# A nanobody against the RanBD1 domain of RanBP2

The target was the RanBD1 domain of the human E3 SUMO-protein ligase RanBP2: HFEPVVPLPDKIEVKTGEEDEEEFFCNRAKLFRFDVESKEWKERGIGNVKILRHKTSGKIRLLMRREQVLKICANHYISPDMKLTPNAGSDRSFVWHALDYADELPKPEQLAIRFKTPEEAALFKCKFEEAQSILKA

The starting nanobody, numbered sequentially along its chain, was: ELQLVESGGGLVQAGGSLTVSCAASGFTLSDYLTGWSRQAPGKERELVAAIFFDGVTEYADTVKGRFTISRDNAKNTLYLQMNSLKPEDTAMYYCAKYTSSDDSGYDYWGQGTQVTVSG

Backbone model:
Amino acid sequence: HFEPVVPLPDKIEVKTGEEDEEEFFCNRAKLFRFDVESKEWKERGIGNVKILRHKTSGKIRLLMRREQVLKICANHYISPDMKLTPNAGSDRSFVWHALDYADELPKPEQLAIRFKTPEEAALFKCKFEEAQSILKA
Amino acid sequence: ELQLVESGGGLVQAGGSLTVSCAASGFTLSDYLTGWSRQAPGKERELVAAIFFDGVTEYADTVKGRFTISRDNAKNTLYLQMNSLKPEDTAMYYCAKYTSSDDSGYDYWGQGTQVTVSG
């Protein structure tokens, strides 16, 4: 059985809205949102969190999709004055505030993110702060 | 019987200042995440500023350094002080109460106050 295999077609391009953005960071994380009414941190999603710089405008955003359904669970610009605060007692979690556009109606959110390892968290912090430095320049 | 009533909008020259206010009734402002949004003609509504329950404030990049959000708990009133106004700031300004207990929560907005910046 030695007939040439018909080449598979090229990959179908899936448009994600990220095509004009450069990826500074991507790793798997768990996202939480602080619920004011219950005063509890509630899980918002698990998936890849990305830091993306728009190739034309230079704006930098944090984007996260839930990995199973690909629904956006975090979507907001990074600004130079955002403060990424280590979560007390954790070497792999951070807390911050954002004006988030993940849902159809945008909302201000207090967010927390947790990585699997301290090394992944450190890289996220480094890239987040690198993004802030670029925006200050 | 929640009510948010914005006021203080008007016509102002570029470079000028204006304060808009939002009187709240039916709930206590300091118990919720509150803020200001705006909508210019032909554009989507955008977040302008928010004040969180821990007192932290966040601003859209387009208004940072020019706008200040504040709250008077005794009057149950939210404010937005707008300085160095630009024609791009022309919009209907809405005060909002955010309910974010899960994806099914409902935000509440007032009817808005118009700010028009000329020049």
């Amino acid at each position: 059985h030695f007939e040439p295999v018909v080449p598979l077609p090229d990959k179908i391009e899936v448009k994600t809205g990220e095509e004009d953005e450069e990826e500074f960071f991507c790793n798997r994380a768990k996202l939480f949102r602080f619920d004011v009414e219950s005063k509890e941190w509630k899980e918002r999603g698990i998936g890849n969190v990305k830091i993306l710089r728009h190739k034309t405008s230079g704006k930098i955003r944090l984007l996260m999709r839930r990995e199973q359904v690909l629904k956006i669970c975090a979507n907001h610009y990074i600004s130079p004055d955002m403060k990424l605060t280590p979560n007390a007692g954790s070497d792999r979690s951070f807390v911050w505030h954002a004006l988030d556009y993940a849902d159809e109606l945008p909302k201000p959110e207090q967010l927390a993110i947790r990585f699997k390892t301290p090394e992944e968290a450190a890289l996220f912090k480094c890239k987040f702060e690198e993004a802030q430095s670029i925006l200050k320049a | 019987e929640l009510q948010l009533v914005e006021s203080g909008g008007g016509l102002v020259q570029a470079g000028g200042s204006l304060t808009v206010s939002c009187a709240a009734s039916g709930f206590t402002l300091s118990d919720y995440l509150t803020g200001w949004s705006r909508q210019a003609p032909g554009k989507e509504r955008e977040l302008v500023a928010a004040i969180f329950f821990d007192g932290v404030t966040e601003y859209a990049d387009t208004v940072k350094g020019r706008f200040t959000i504040s709250r008077d708990n005794a009057k149950n009133t939210l404010y937005l002080q707008m300085n160095s106004l630009k024609p791009e700031d022309t919009a209907m300004y809405y005060c909002a109460k955010y309910t974010s207990s899960d994806d099914s929560g409902y935000d509440y907005w007032g009817q808005g106050t118009q700010v028009t910046v000329s020049g």

All structures and outcomes here were predicted by computer, and none was measured.

1. The changes T99S and S100T, both in CDR3, made predicted binding far weaker. The binder's Thr99 had made a backbone hydrogen bond with target Lys107, while Ser100 only grazed the surface. The mutant could not be placed reliably, so neither change could be singled out. The starting sequence remained the working design.

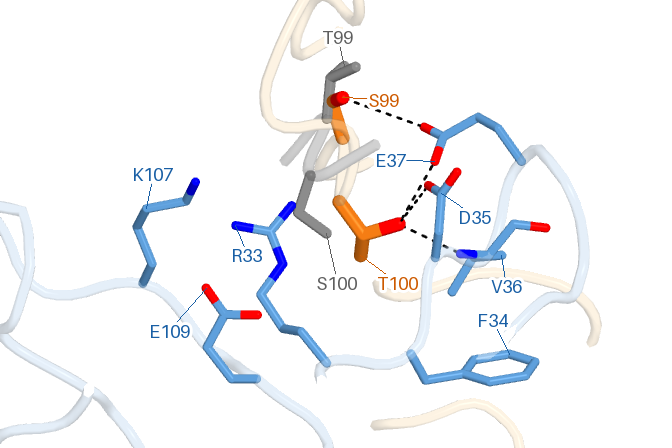
T99S and S100T are shown near target Asp35, Val36 and Lys107, with old side chains gray, new ones orange and target residues blue. Here and below, any dashes link polar atoms that lie close in one sampled model; a bond that most other predictions lack is treated as absent in the text.

2. With E58W in CDR2 and D107Q in CDR3, predicted affinity decreased sharply. Binder Glu58 had rested against target His97 and Leu99, and binder Asp107 had formed a salt bridge with target Lys107. Added bulk or lost charge may have been responsible, but no trustworthy complex emerged to distinguish them. Both changes were dropped.

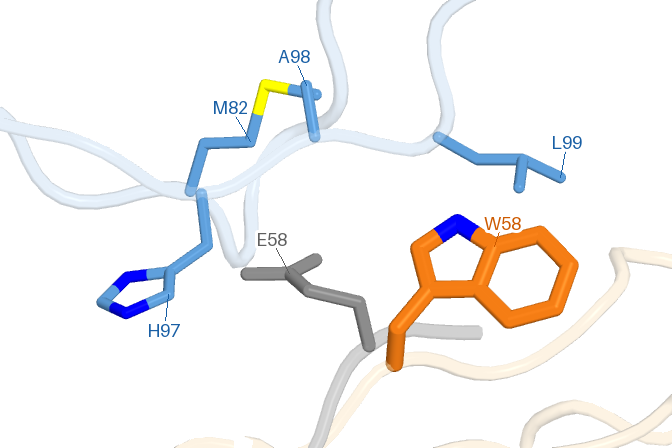
E58W is shown with target His97, Ala98 and Leu99.

3. S100T alone left the nanobody far less likely to bind, by the model, and was discarded. One added methyl group sufficed to make the binding mode uncertain. The serine's faint contacts with target Phe34, Asp35, Lys107 and Glu109 did not explain so large an effect.

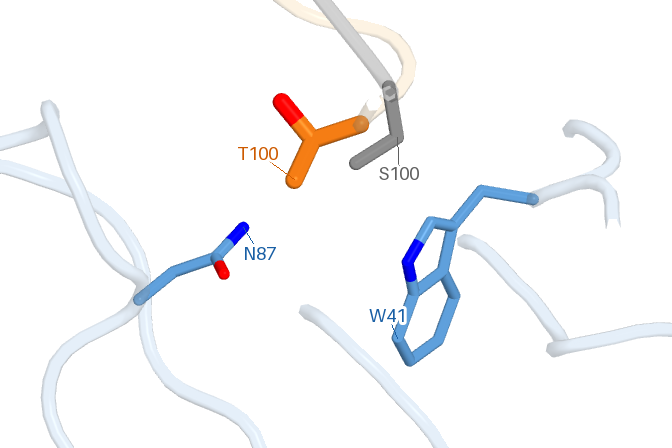
S100T is shown near target Trp41 and Asn87, with the old binder laid onto the new pose.

4. Pairing E58V with T99S increased predicted affinity. Binder Val58 lay against target His97 and Ala98, and the change removed a negative charge near target Asp81, plausibly easing repulsion. Binder Ser99 hydrogen-bonded to target Glu37 in place of the earlier bond to Lys107. Framework Leu47 also lost target Tyr101 and Pro106 and gained Pro108. Neither change was isolated, and both entered the working design.

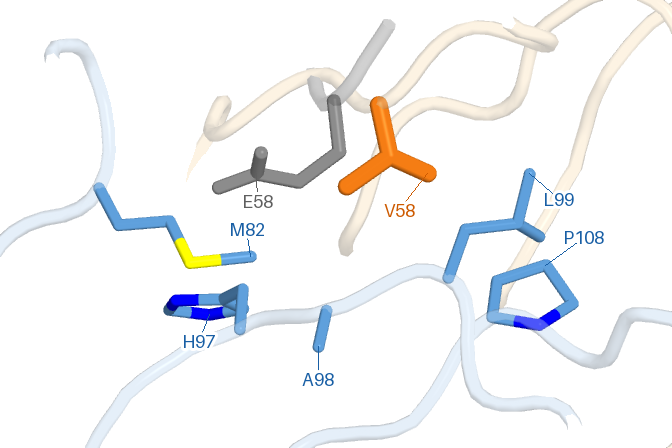
E58V is shown with target His97, Ala98, Leu99 and Pro108.

5. Predicted binding was much weaker after the CDR2 changes F52W and V58F, and neither was kept. Binder Phe52 had nestled among target His97, Pro108, Glu109 and Gln110, with binder Val58 also touching His97. Two larger side chains may have crowded this patch, though the mutant's placement was too uncertain to tell.

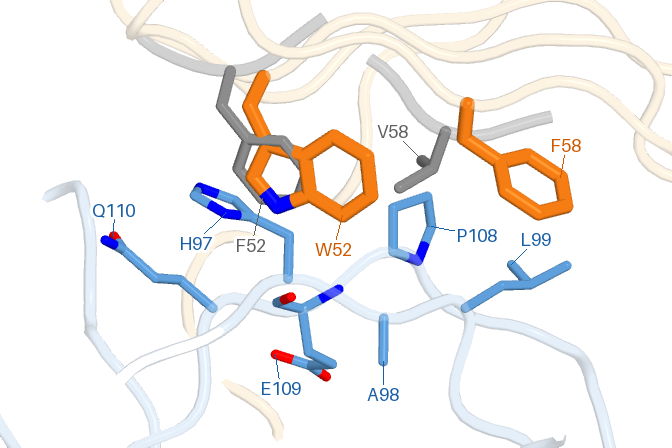
F52W and V58F are shown with target His97, Ala98 and Pro108.

6. The mutant carrying D54S and V58S was far less likely to bind, by the model, and was set aside. Binder Asp54 had hydrogen-bonded to target His97, while Val58 had offered the same residue a nonpolar surface. Short, polar serines might have weakened either interaction, but there was no dependable structure to inspect.

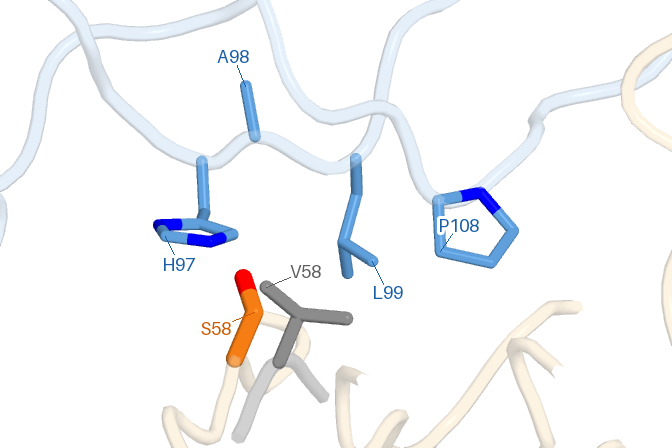
V58S is shown with target His97, Ala98 and Leu99.

7. L33V, in CDR1, left predicted affinity about the same. Valine touched target Pro108 as leucine had, suggesting that a smaller nonpolar side chain was enough. Some packing appeared elsewhere, while binder Asp102 lost its salt bridge to target Arg44. The working design kept leucine.

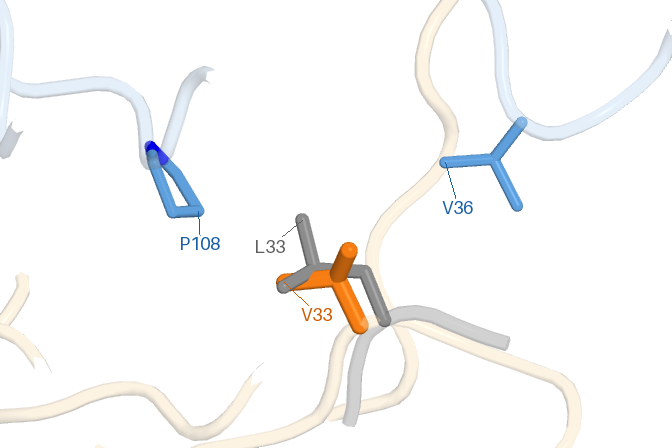
L33V is shown with target Val36 and Pro108.

8. S99Y weakened predicted binding. The serine's hydrogen bond to target Glu37 gave way to tyrosine packing against that residue, probably a poor exchange beside a carboxylate. Binder Asp102 gained a salt bridge to target Arg33, apparently without making up the loss, and Ser99 stayed.

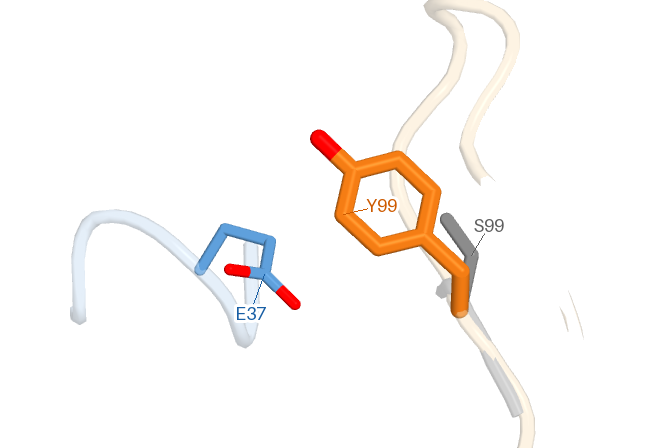
S99Y is shown with target Glu37.

9. When L33V was combined with F52N, predicted affinity decreased steeply, and the pair was dropped. No reliable complex was obtained. Since L33V alone had been neutral, the likelier cause was F52N, whose small amide could hardly replace a ring spanning target His97 and Pro108 through Gln110.

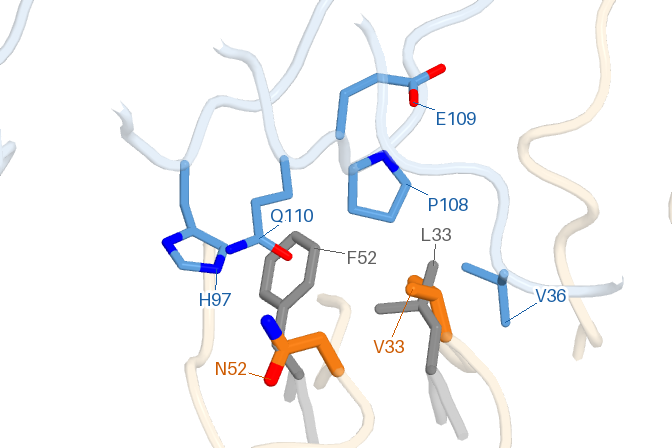
L33V and F52N are shown with target His97, Pro108 and Gln110.

10. L33V with D54S left predicted binding essentially unchanged, and was not adopted. Binder Val33 still met target Pro108, but Ser54 only brushed target His97, without the aspartate's hydrogen bond. That bond seemed dispensable, although new contacts, including a salt bridge from binder Asp61 to target Lys59, may have compensated. This cast suspicion on V58S in mutant 6.

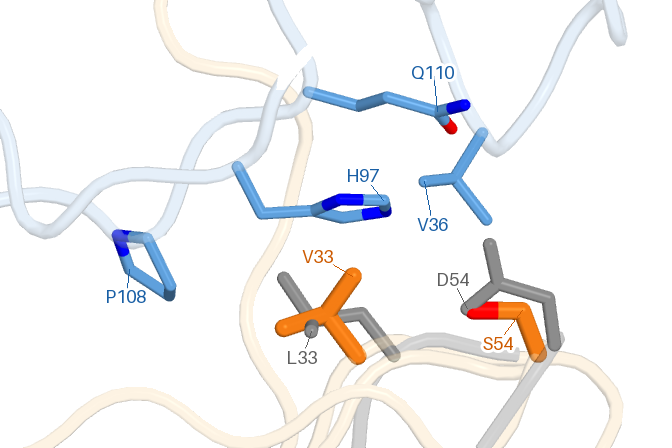
L33V and D54S are shown with target His97 and Pro108.

11. With L33M and S100K, the nanobody was about as likely to bind as before, by the model. Methionine preserved the contact with target Pro108. In the working design, Ser100 had hydrogen-bonded to the backbone of target Phe34 and Val36. Lysine traded those bonds for a salt bridge to target Asp35, but approached the target's positively charged Lys42. Gains and costs may have cancelled, and neither change was retained.

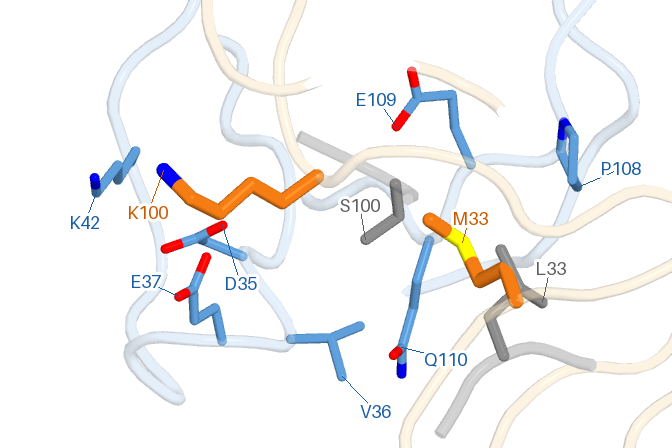
L33M and S100K are shown with target Asp35, Glu37, Lys42 and Pro108.

12. F52Q and F53H together made predicted binding far weaker, and were rejected. Binder Phe52 had covered the target patch around His97 and Pro108, and Phe53 had leaned on target Phe34. More polar replacements probably suited these contacts poorly, but the unreliable placement left their separate effects unknown.

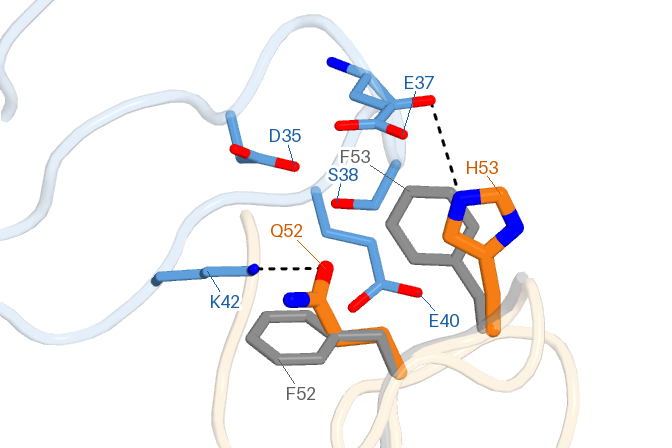
F52Q and F53H are shown near target Asp35, Glu37 and Lys42, with the old binder laid onto the new pose.

13. Predicted affinity decreased greatly with F52Y alone, so phenylalanine stayed. Tyrosine added only a hydroxyl, yet the nanobody no longer settled convincingly on the target. The site between target His97 and Pro108 through Gln110 seemed to tolerate neither extra size nor polarity, consistent with the tryptophan, asparagine and glutamine mutants.

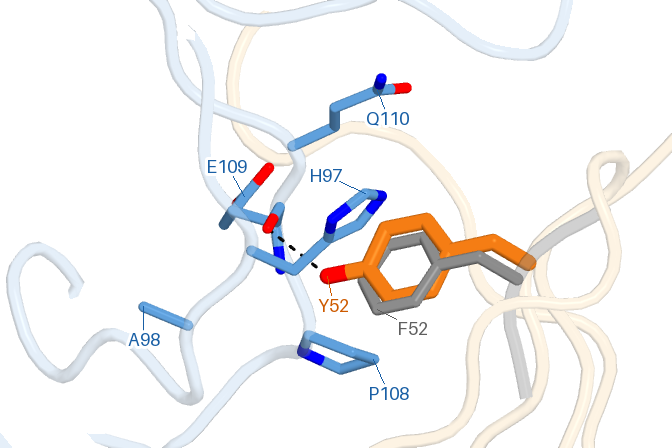
F52Y is shown with target His97, Pro108, Glu109 and Gln110.

14. L33V and S100T together made predicted binding far stronger, and both joined the working design. Binder Thr100 kept the serine's packing and backbone bond with target Val36, lost the bond to Phe34, and added hydrogen bonds to Asp35 and Glu37. Binder Tyr98 joined Val33 against target Pro108, and binder Asp102 gained a salt bridge to target Arg33. Because L33V alone had been neutral, threonine probably drove the gain, perhaps with valine's help. S100T had done the opposite in mutant 3, so its value appeared to depend on the residues at binder positions 33, 58 and 99.

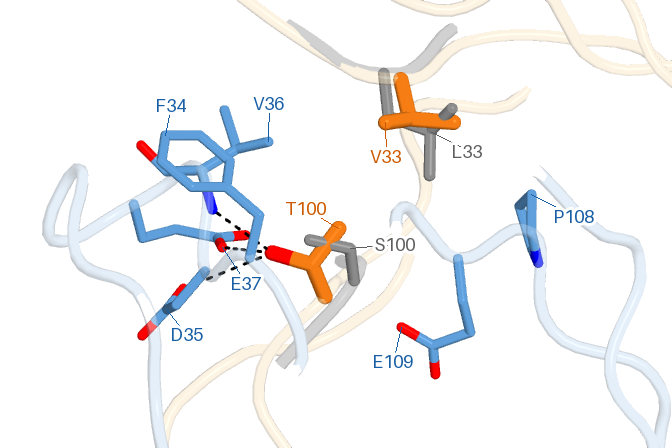
L33V and S100T are shown with target Asp35, Val36, Glu37 and Pro108.

15. F53P, in CDR2, made the nanobody more likely to bind, by the model, and was carried forward. Phenylalanine had touched target Phe34, Val36 and Gln110, whereas proline touched only Val36. Binder Tyr32 came to rest on target Glu37, which lost its hydrogen bond to Thr100. These contacts did not readily explain the gain, though proline may have stiffened the loop in a useful shape.

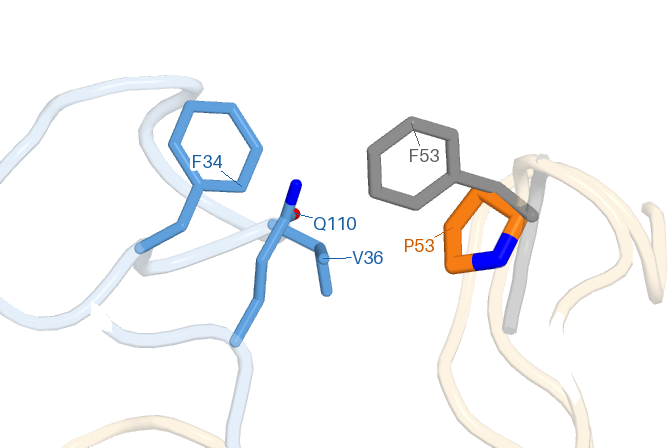
F53P is shown with target Phe34, Val36 and Gln110.

16. Under the CDR3 changes T100Y and S101Y, predicted affinity decreased. Binder Tyr100 gave up the threonine's bonds to target Asp35 and Val36, instead lying against Pro108 and bonding to its backbone. Binder Tyr101 found no stable partner, where serine had made only glancing contact. The salt bridge with target Arg44 passed from binder Asp102 to Asp103. Losing the threonine's bonds was a plausible cost, though not isolated, and neither change was kept.

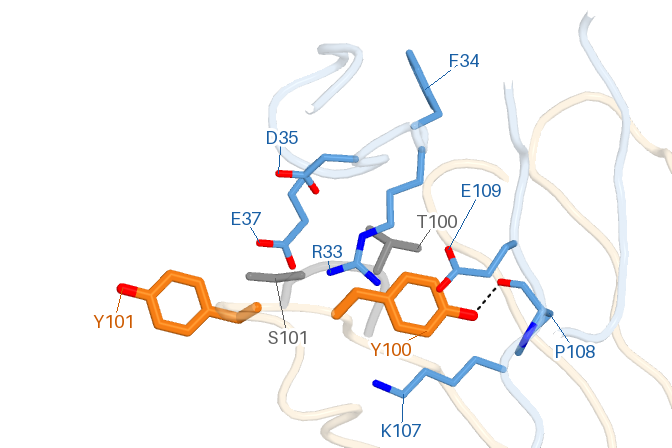
T100Y and S101Y are shown with target Arg33, Asp35 and Pro108.

The best design overall was mutant 15, carrying L33V, F53P, E58V, T99S and S100T. Its interface was modelled with confidence, and its predicted binding was far stronger than the starting nanobody's: ELQLVESGGGLVQAGGSLTVSCAASGFTLSDYVTGWSRQAPGKERELVAAIFPDGVTVYADTVKGRFTISRDNAKNTLYLQMNSLKPEDTAMYYCAKYSTSDDSGYDYWGQGTQVTVSG

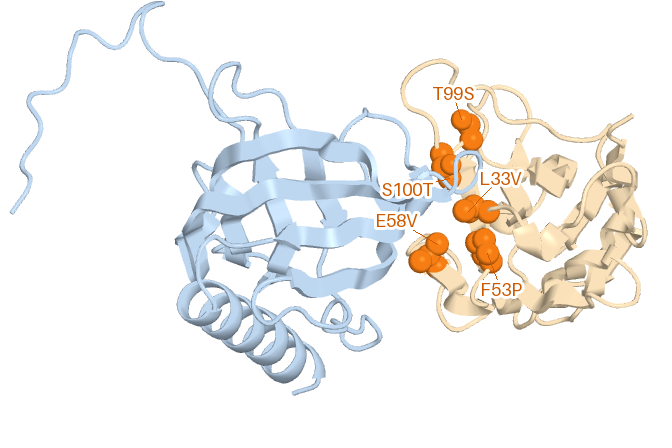
The whole final complex is shown with the target pale blue, the binder pale orange and the side chains that differ from the start as orange spheres.

The predictions favored a largely nonpolar binder surface over target His97, Ala98, Leu99 and Pro108. Binder Phe52 appeared central, since every mutant replacing it was far less likely to bind, by the model. Val33, Leu47, Ala50, Val56, Val58 and Tyr98 completed that surface. Position 33 accepted leucine, valine or methionine, while position 58 did best with valine. Proline was preferred to phenylalanine at 53, and the hydrogen bond from Asp54 seemed optional.

In CDR3, the predictions favored small polar residues: serine at 99 and, in the right sequence context, threonine at 100, bonding to target Asp35 and the Val36 backbone. The binder's acidic Asp102 paired with target Arg33 and Arg44. The predictions argued against replacing binder Phe52 or placing tyrosine at 99 and, from paired changes only, against aromatics or serine at 58 and tyrosines at 100 and 101.